Interviewer: The target is the bacterial small ribosomal subunit protein uS10: MSQKIRIKLKSYDHMLLDKSAEKIVKAVKATGAMVCGPIPLPTHKRIFTVNRSTFVNKKSREQFELSSYKRLIDIYNASKQTVDALTKLEVSSGVEINVKL

The starting binder is a nanobody, numbered sequentially along its chain: QVQLQESGGGLVQAGGSLRLSCAASGSSVRGAPMGWYRQAPGKQRELVAVIISRRTKYADSVKGRFTISRDNAKNTVYLQMDSLRPEDTAVYYCNALSLSWDDIQYWGQGTQVTVSS

This is the structural model for those sequences.
Amino acid sequence: MSQKIRIKLKSYDHMLLDKSAEKIVKAVKATGAMVCGPIPLPTHKRIFTVNRSTFVNKKSREQFELSSYKRLIDIYNASKQTVDALTKLEVSSGVEINVKL
Amino acid sequence: QVQLQESGGGLVQAGGSLRLSCAASGSSVRGAPMGWYRQAPGKQRELVAVIISRRTKYADSVKGRFTISRDNAKNTVYLQMDSLRPEDTAVYYCNALSLSWDDIQYWGQGTQVTVSS
């Protein structure tokens, strides 16, 4: 029975995210496992509103958009060496890694 | 668990300066978007400044007077407040957006800043 590992990555910085995903793919391939991805998942946006001290009936407000980016990596035929390689990887601050077995 | 600890508030004369600090603990907020909000009595909480990776954004009322910065090694965000005015008087709250998939926002307990004329 082959082991499937699913890795989900999240960051608010797409450059860090893609760099971390590439690092994972490279390390996993070096252990002989099969890799699918990184697959982009839907971007999630947050909106921040700054209130203006305007008395007149004017609805002009400053808004800031913040997007979170997500990637999916599926690993097939993972070995103990694959798991060891993943646990030794250093991931950039600002990137969240979630591993599903 | 994520904890945000603010410090640096106090009483200062108009025209003076204060530096607020927010130390964050927890792996899900390491490098996360962080910011400062403030709430004066009887007012809604308003965004003051936010830092996202290398980008910063400020409320118009504080541009040119306040500077947000980050020390990633300490996982600490700072708000340098210069040329303080009495209308800057408020409780200042630190905020972090979790990187975890639960999308939780974390808030500090707040630190009082009082600017006397």

How does it sit?

Designer: Every structure and outcome here comes from a prediction model, with no experimental check. The binder's CDR3 lies along the target's K8 to Y12 stretch and reaches R46. CDR1 meets target Y12, L66 and the loop at S93 and G94, while CDR2 and the framework cover target V50, F64 and L66. The best design at any point serves as the parent sequence.

Interviewer: Which binds more tightly, the R54Q mutant or the parent sequence?

Designer: Neither; they are predicted to be about equivalent. R54 in CDR2 only grazes target M15, and glutamine finds no lasting partner, so the charge seems to matter little. The parent stays.

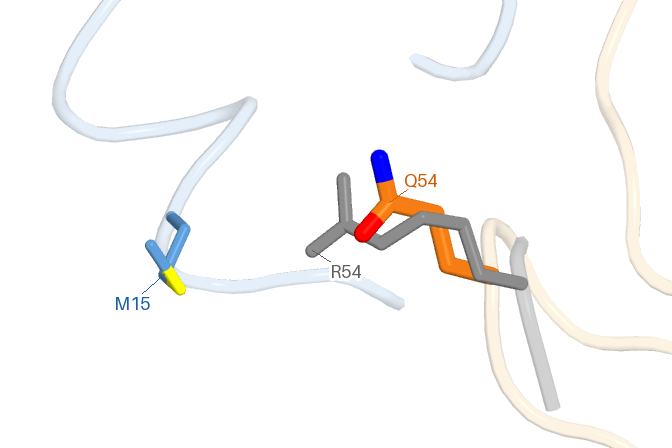
R54Q near target M15, with the old side chain in gray, the new one in orange and target residues in blue. Dashes in these pictures mark polar contacts in a single prediction; only those that persist from model to model count as bonds in the text.

Interviewer: What is the effect of G31E, L97G and D103L together?

Designer: Very unfavourable: predicted binding suffers badly, and the model cannot place the mutant reliably. In CDR3, glycine removes the side chain resting against target Y12 and R46, and leucine cannot keep D103's salt bridge to target K10. G31E adds charge near the target's G94 loop. Any of these could contribute.

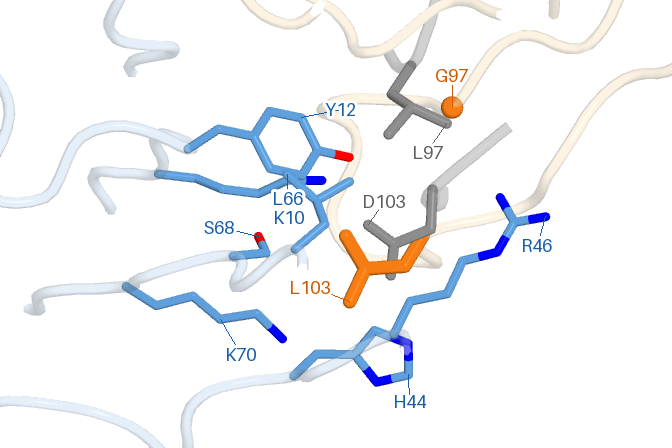
D103L and L97G among target K10, Y12, H44 and R46.

Interviewer: Is the G31A, I52V, Y58Q mutant a tighter or a looser binder?

Designer: Looser, by prediction, with no dependable pose. Valine shortens the CDR2 side chain that leans on target L66, which may weaken that hydrophobic contact. G31 and Y58 only brush the target, but their swaps could alter the binder's own shape, so the cause is open.

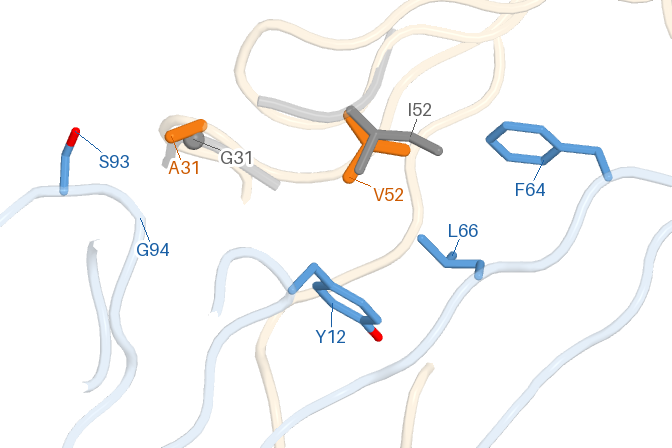
I52V and G31A near target F64, L66, S93 and G94.

Interviewer: G31A, I52L and W101L: good idea or bad idea for binding?

Designer: Bad idea, on the model's evidence; binding drops and the pose is uncertain. W101 in CDR3 spreads over target K8, L9, K10 and K70, a surface leucine would cover less fully. I52L also reshapes the contact with target L66. G31A features in this loss and the previous one, but never alone.

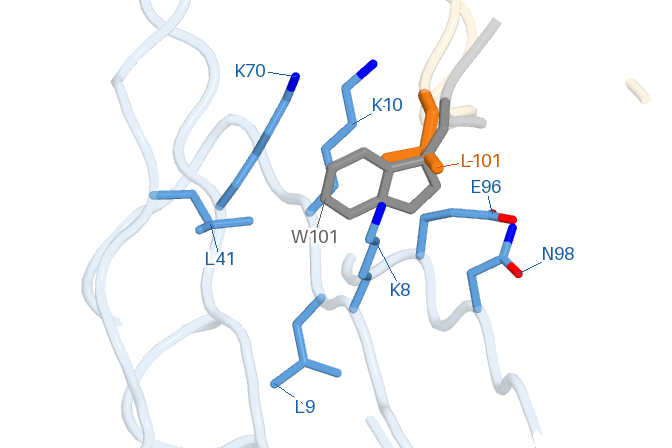
W101L beside target K8, L9, K10 and K70.

Interviewer: Do S28Y, D103S and Q105T favour or disfavour binding?

Designer: They are predicted to disfavour it, and no clear pose emerges. S28 and Q105 are peripheral, just reaching target E96 and R46 respectively. Serine at 103 gives up the charge that pairs with target K10, a plausible cost, though the added tyrosine bulk could also matter.

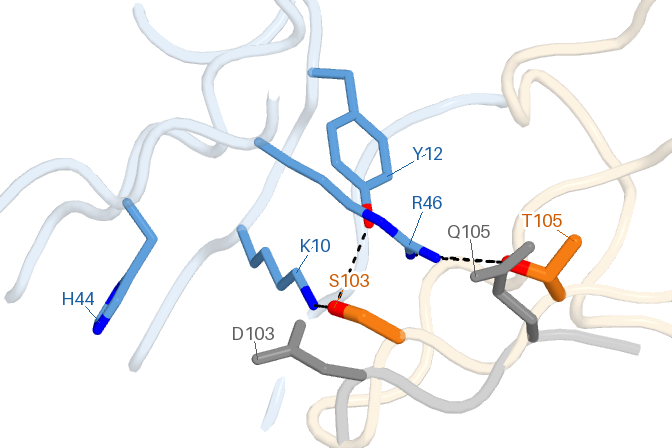
D103S and Q105T near target K10, H44 and R46.

Interviewer: How does the mutant with G31H, L99R and D103Q compare with the parent sequence?

Designer: The parent is expected to bind far more tightly, and the mutant has no trustworthy placement. L99 in CDR3 nestles against target Y12 and G94. Arginine there brings positive charge near target K10 just as D103Q removes the negative partner. That may be a poor combination, with G31H's share unknown.

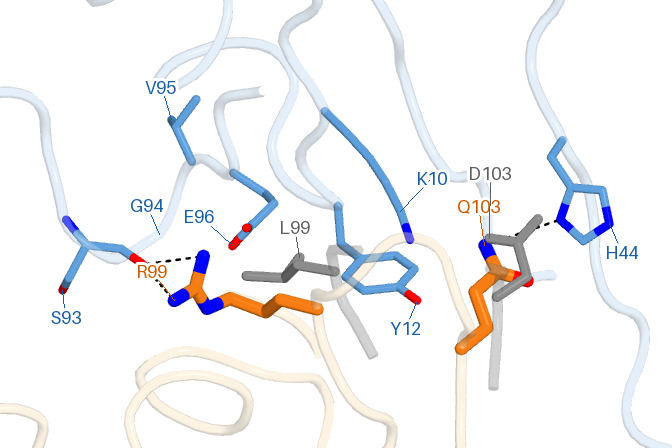
L99R and D103Q near target K10, Y12 and G94.

Interviewer: How would you characterise R55E?

Designer: Neutral: predicted binding is essentially unaltered. Neither arginine nor glutamate holds a contact with the target from this CDR2 position, which probably explains why reversing the charge does so little. We are still on the starting sequence.

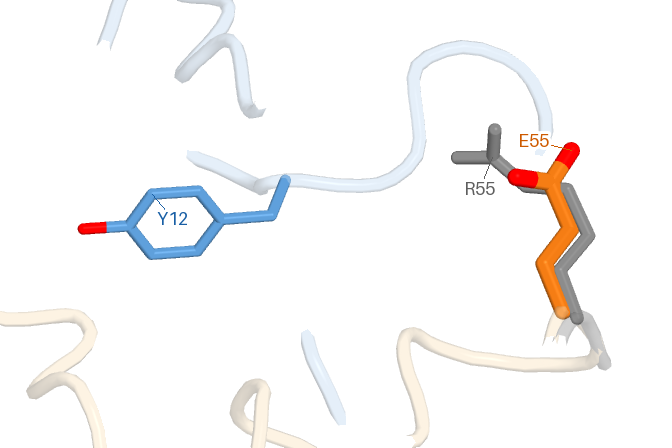
R55E, with target Y12.

Interviewer: Does D103E make a tighter or a looser binder?

Designer: Tighter, the model predicts. Aspartate has a salt bridge to target K10 and a backbone hydrogen bond to R46. Glutamate keeps both, lies against K10, and adds a salt bridge to R46 and hydrogen bonds to target H44 and S68. Its extra methylene apparently lets the same charge reach further into this basic, polar patch. This mutant becomes the parent sequence.

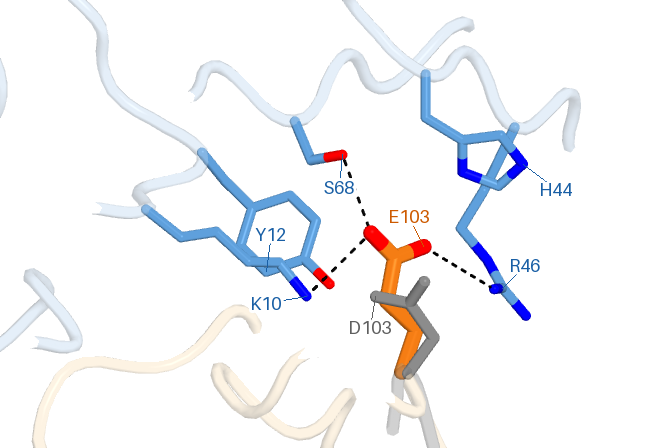
D103E among target K10, Y12, H44, R46 and S68.

Interviewer: Is L99N a good or a bad idea for binding?

Designer: Neither, really; computed binding holds steady. Asparagine keeps the backbone hydrogen bond to target K10 and the contact with G94. It loses leucine's packing against target Y12, but binder E103 now touches that ring, perhaps compensating. The parent keeps L99.

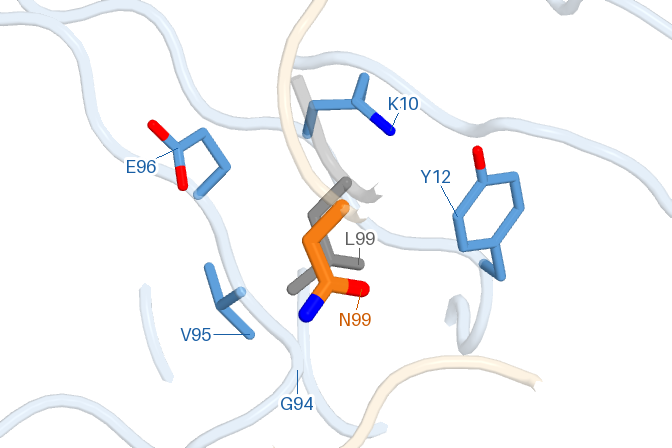
L99N beside target K10, Y12 and G94.

Interviewer: Does K57P favour binding or disfavour it?

Designer: It does neither in the prediction. Proline, like lysine, rests on target F64, so this CDR2 contact seems to need only a nonpolar surface. Elsewhere, binder R30 and P33 slip off target S93 and L66, and E103 loses its backbone hydrogen bond to R46, at no evident cost. The parent is unchanged.

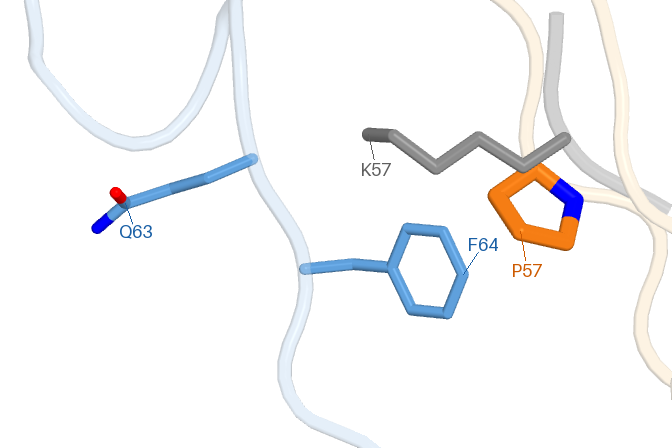
K57P beside target Q63 and F64.

Interviewer: Which binds more tightly, the parent sequence or the Y58L, L99N, W101F mutant?

Designer: The mutant, according to the model. Phenylalanine keeps tryptophan's packing on target K8, L9, K10, E96 and N98, giving up only K70. N99 retains the backbone hydrogen bond to K10 but leaves Y12 and G94, and E103 picks up Y12. Position 58 has no stable contact either way. Binder R30 loses its backbone hydrogen bond to G94, and S53 its packing on target D13.

The smaller ring may sit better on these strands, but the contacts don't clearly explain the gain, and no swap can take sole credit. All three enter the parent sequence.

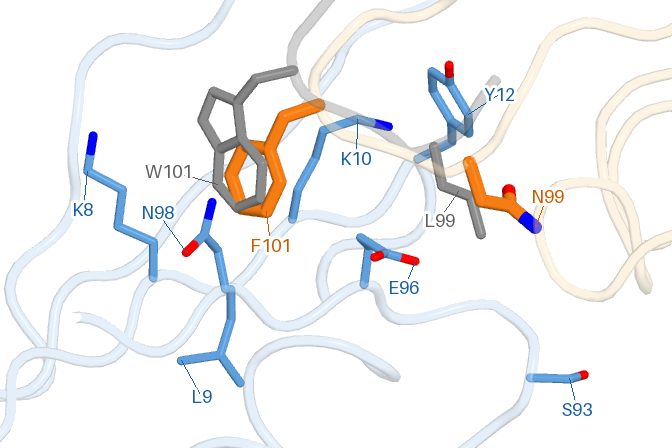
W101F and L99N near target K8, K10, Y12, E96 and N98.

Interviewer: What effect do R30K, P33I and K57P have together?

Designer: A favourable one: predicted binding improves. In CDR1, K30 settles against target S93, which arginine only skimmed, and I33 takes over proline's contacts with Y12 and L66. P57 stays on target F64. Around them, binder S28 gains a hydrogen bond to E96, I52 shifts from F64 to F48, V50 leaves F64, and R55 moves onto it.

Isoleucine may fill the hydrophobic patch better and let the loops resettle. K57P was neutral on an earlier parent, which hints at the CDR1 swaps without proving it. All three are carried forward.

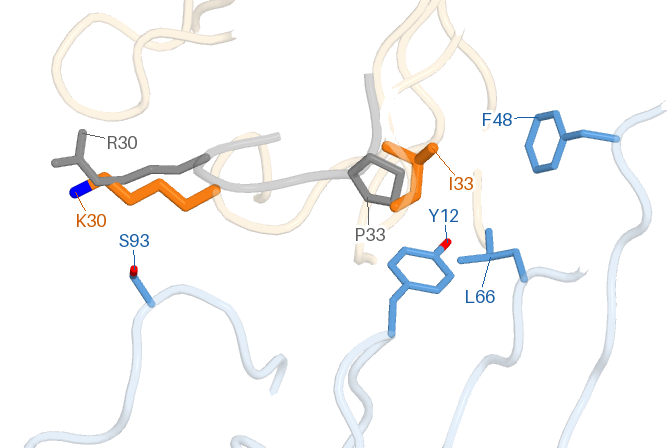
P33I and R30K near target Y12, F48, L66 and S93.

Interviewer: Is the P57Y, N99Y, S100E mutant tighter or looser?

Designer: Much looser in the prediction, with no reliable pose. In the current parent, N99 hydrogen-bonds to target K10 and the backbone of G94 and touches Y12. Tyrosine may be too large for that spot. S100E puts an acid near target E96, and P57Y adds bulk against F64, so there are several suspects.

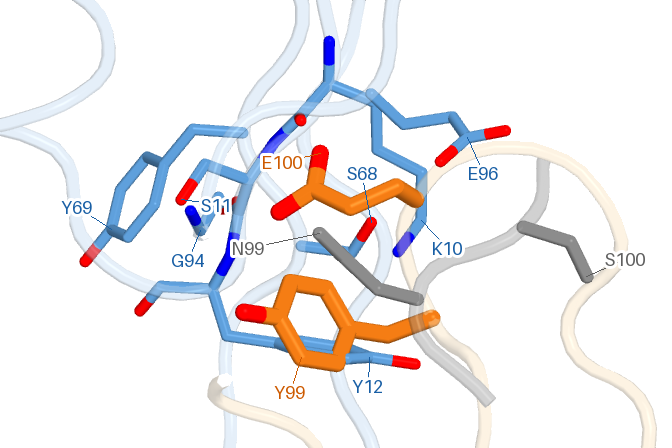
N99Y and S100E, overlaid on the parent's pose, near target K10, Y12, G94 and E96.

Interviewer: And L97N, S98E and E103Q: good idea or bad?

Designer: Bad idea by the model's account; binding falls sharply and the placement is uncertain. Glutamine has glutamate's reach but cannot form its salt bridges to target K10 and R46. L97N makes a hydrophobic contact polar, and S98E adds charge where the binder's backbone bonds to target Y12. Their effects can't be separated.

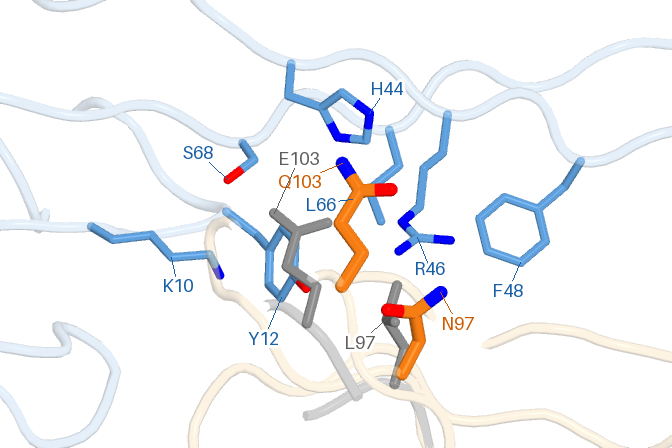
E103Q and L97N, overlaid on the parent's pose, near target K10, Y12, R46 and S68.

Interviewer: Would G31N, R55P and F101G favour or disfavour binding?

Designer: They are expected to disfavour it strongly, and the model settles on no pose. Glycine strips away the ring spanning target K8 to K10 and E96 to N98, plausibly the main loss. But R55 now rests on target F64, so proline there could also cost something, as could replacing the flexible G31.

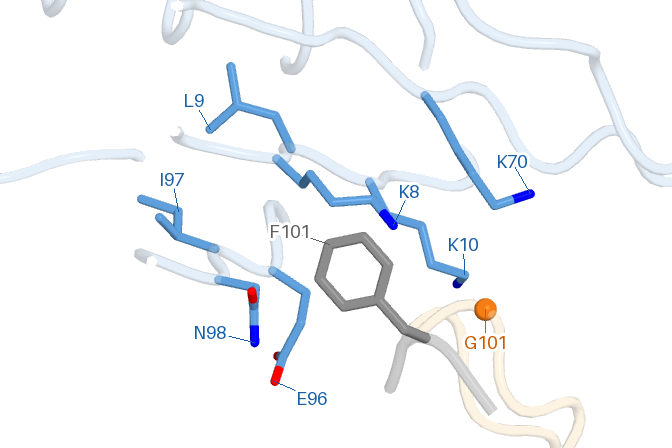
F101G, overlaid on the parent's pose, beside target K8 to K10 and E96 to N98.

Interviewer: Set L97Q, F101Y and E103D against the parent sequence. Which binds more tightly?

Designer: The parent, by a wide predicted margin; the mutant's pose is unresolved. Each swap is modest, but each hits a central contact. E103D undoes the earlier gain in reach, L97Q puts an amide against target Y12 and R46, and F101Y adds a hydroxyl to a ring in close contact with the strands. The costs may add up.

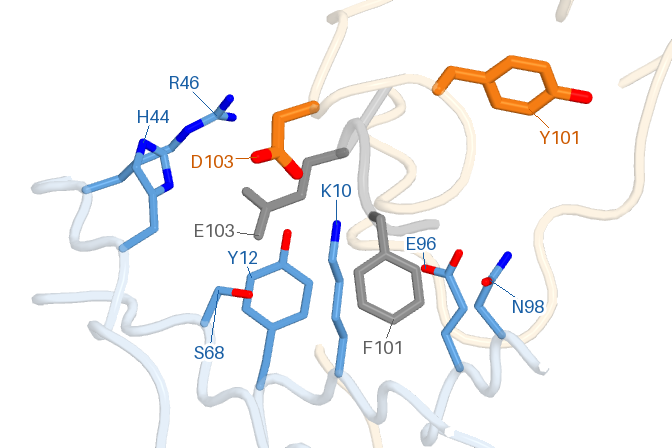
E103D and F101Y near target K10, R46, S68, E96 and N98.

Interviewer: What about the effect of L97R alone?

Designer: Strongly unfavourable: modelled binding suffers and no convincing pose remains. Leucine lies against target Y12 and R46, so arginine would bring a long, positive side chain next to another. With the glycine, asparagine and glutamine mutants also faring poorly, albeit alongside other swaps, I infer that this position wants a hydrophobic filler.

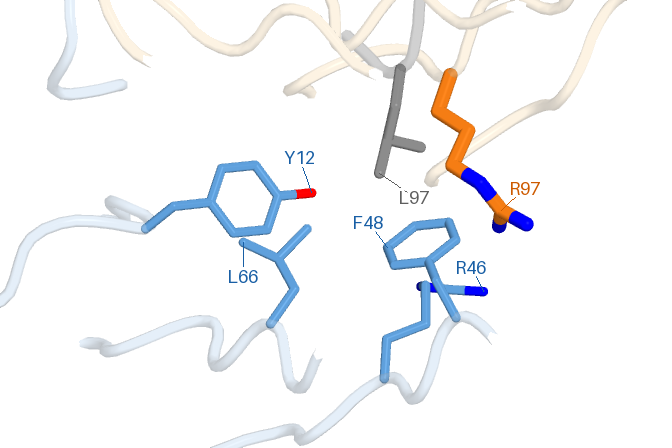
L97R among target Y12, R46, F48 and L66.

Interviewer: Do N99H, S100L and E103L give a tighter or a looser binder?

Designer: A far looser one, computationally, without a dependable pose. Leucine at 103 can make neither the salt bridges to target K10 and R46 nor the side-chain hydrogen bond to S68. Histidine may disturb N99's bonds, and S100L enlarges a residue at the margin. Losing the acid is a likely contributor, though it isn't isolated.

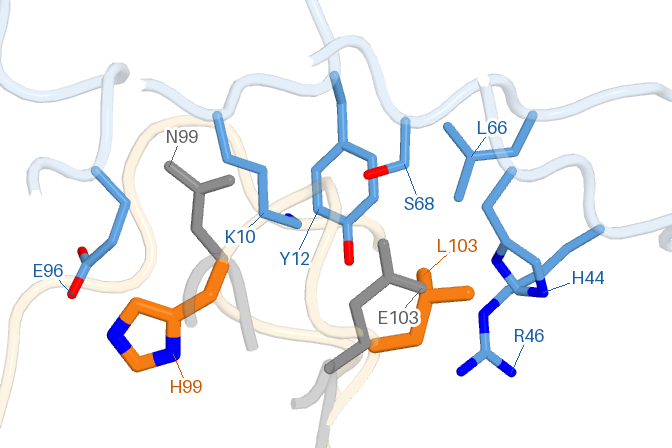
E103L and N99H, overlaid on the parent's pose, near target K10, Y12, R46 and S68.

Interviewer: S98R: good idea or bad idea for binding?

Designer: Bad idea, the prediction says; binding drops steeply and the pose becomes uncertain. S98 holds target Y12 through a backbone hydrogen bond, which arginine could in principle keep, so the contacts don't explain this. Perhaps CDR3 needs a small residue here to hold its shape.

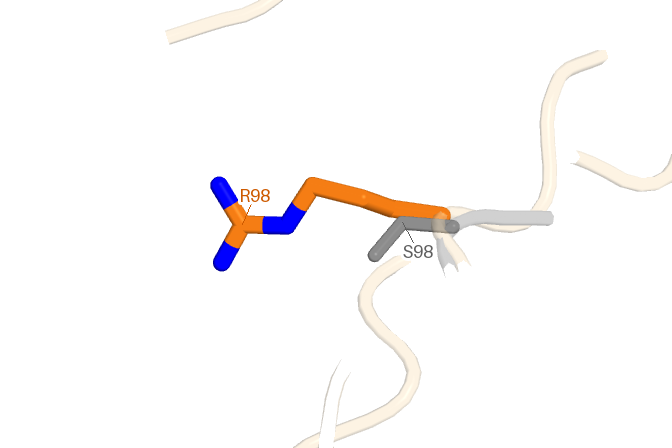
S98R, with no target residue close enough to be drawn.

Interviewer: Which design comes out best overall?

Designer: The one carrying R30K, P33I, K57P, Y58L, L99N, W101F and D103E: QVQLQESGGGLVQAGGSLRLSCAASGSSVKGAIMGWYRQAPGKQRELVAVIISRRTPLADSVKGRFTISRDNAKNTVYLQMDSLRPEDTAVYYCNALSNSFDEIQYWGQGTQVTVSS

It is predicted to bind far better than the start, though its modelled interface is only moderately confident.

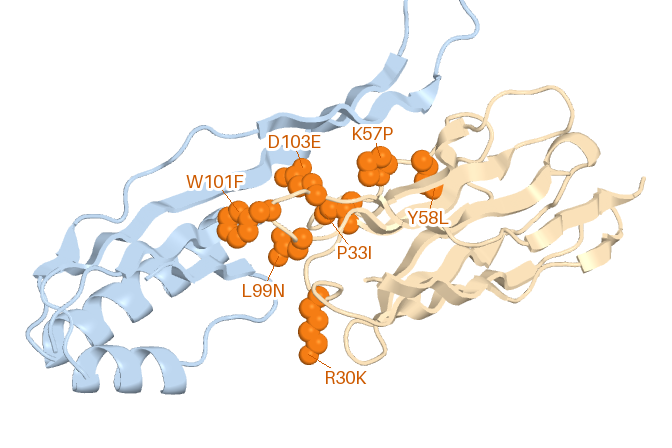
The whole final complex, with the target in pale blue, the binder in pale orange and side chains that differ from the start as orange spheres.

Interviewer: So what does this target want from a binder?

Designer: The predictions favour an interface carried by CDR3. Binder position 103 wants glutamate, long enough to pair with both K10 and R46 on the target. Position 97 wants a hydrophobic residue such as leucine against Y12 and R46, and 101 an aromatic ring across the K8 and E96 strands, phenylalanine in the best design. Serine suits 98, and either asparagine or leucine suits 99. Support comes from nonpolar side chains at binder 33, 47, 50, 52 and 57, covering target Y12, F48, F64 and L66.

The predictions argue most directly against arginine at 97 or 98. Removing the acid at 103, losing the ring at 101, enlarging 99 and replacing G31 also look risky, though that evidence comes only from combined swaps.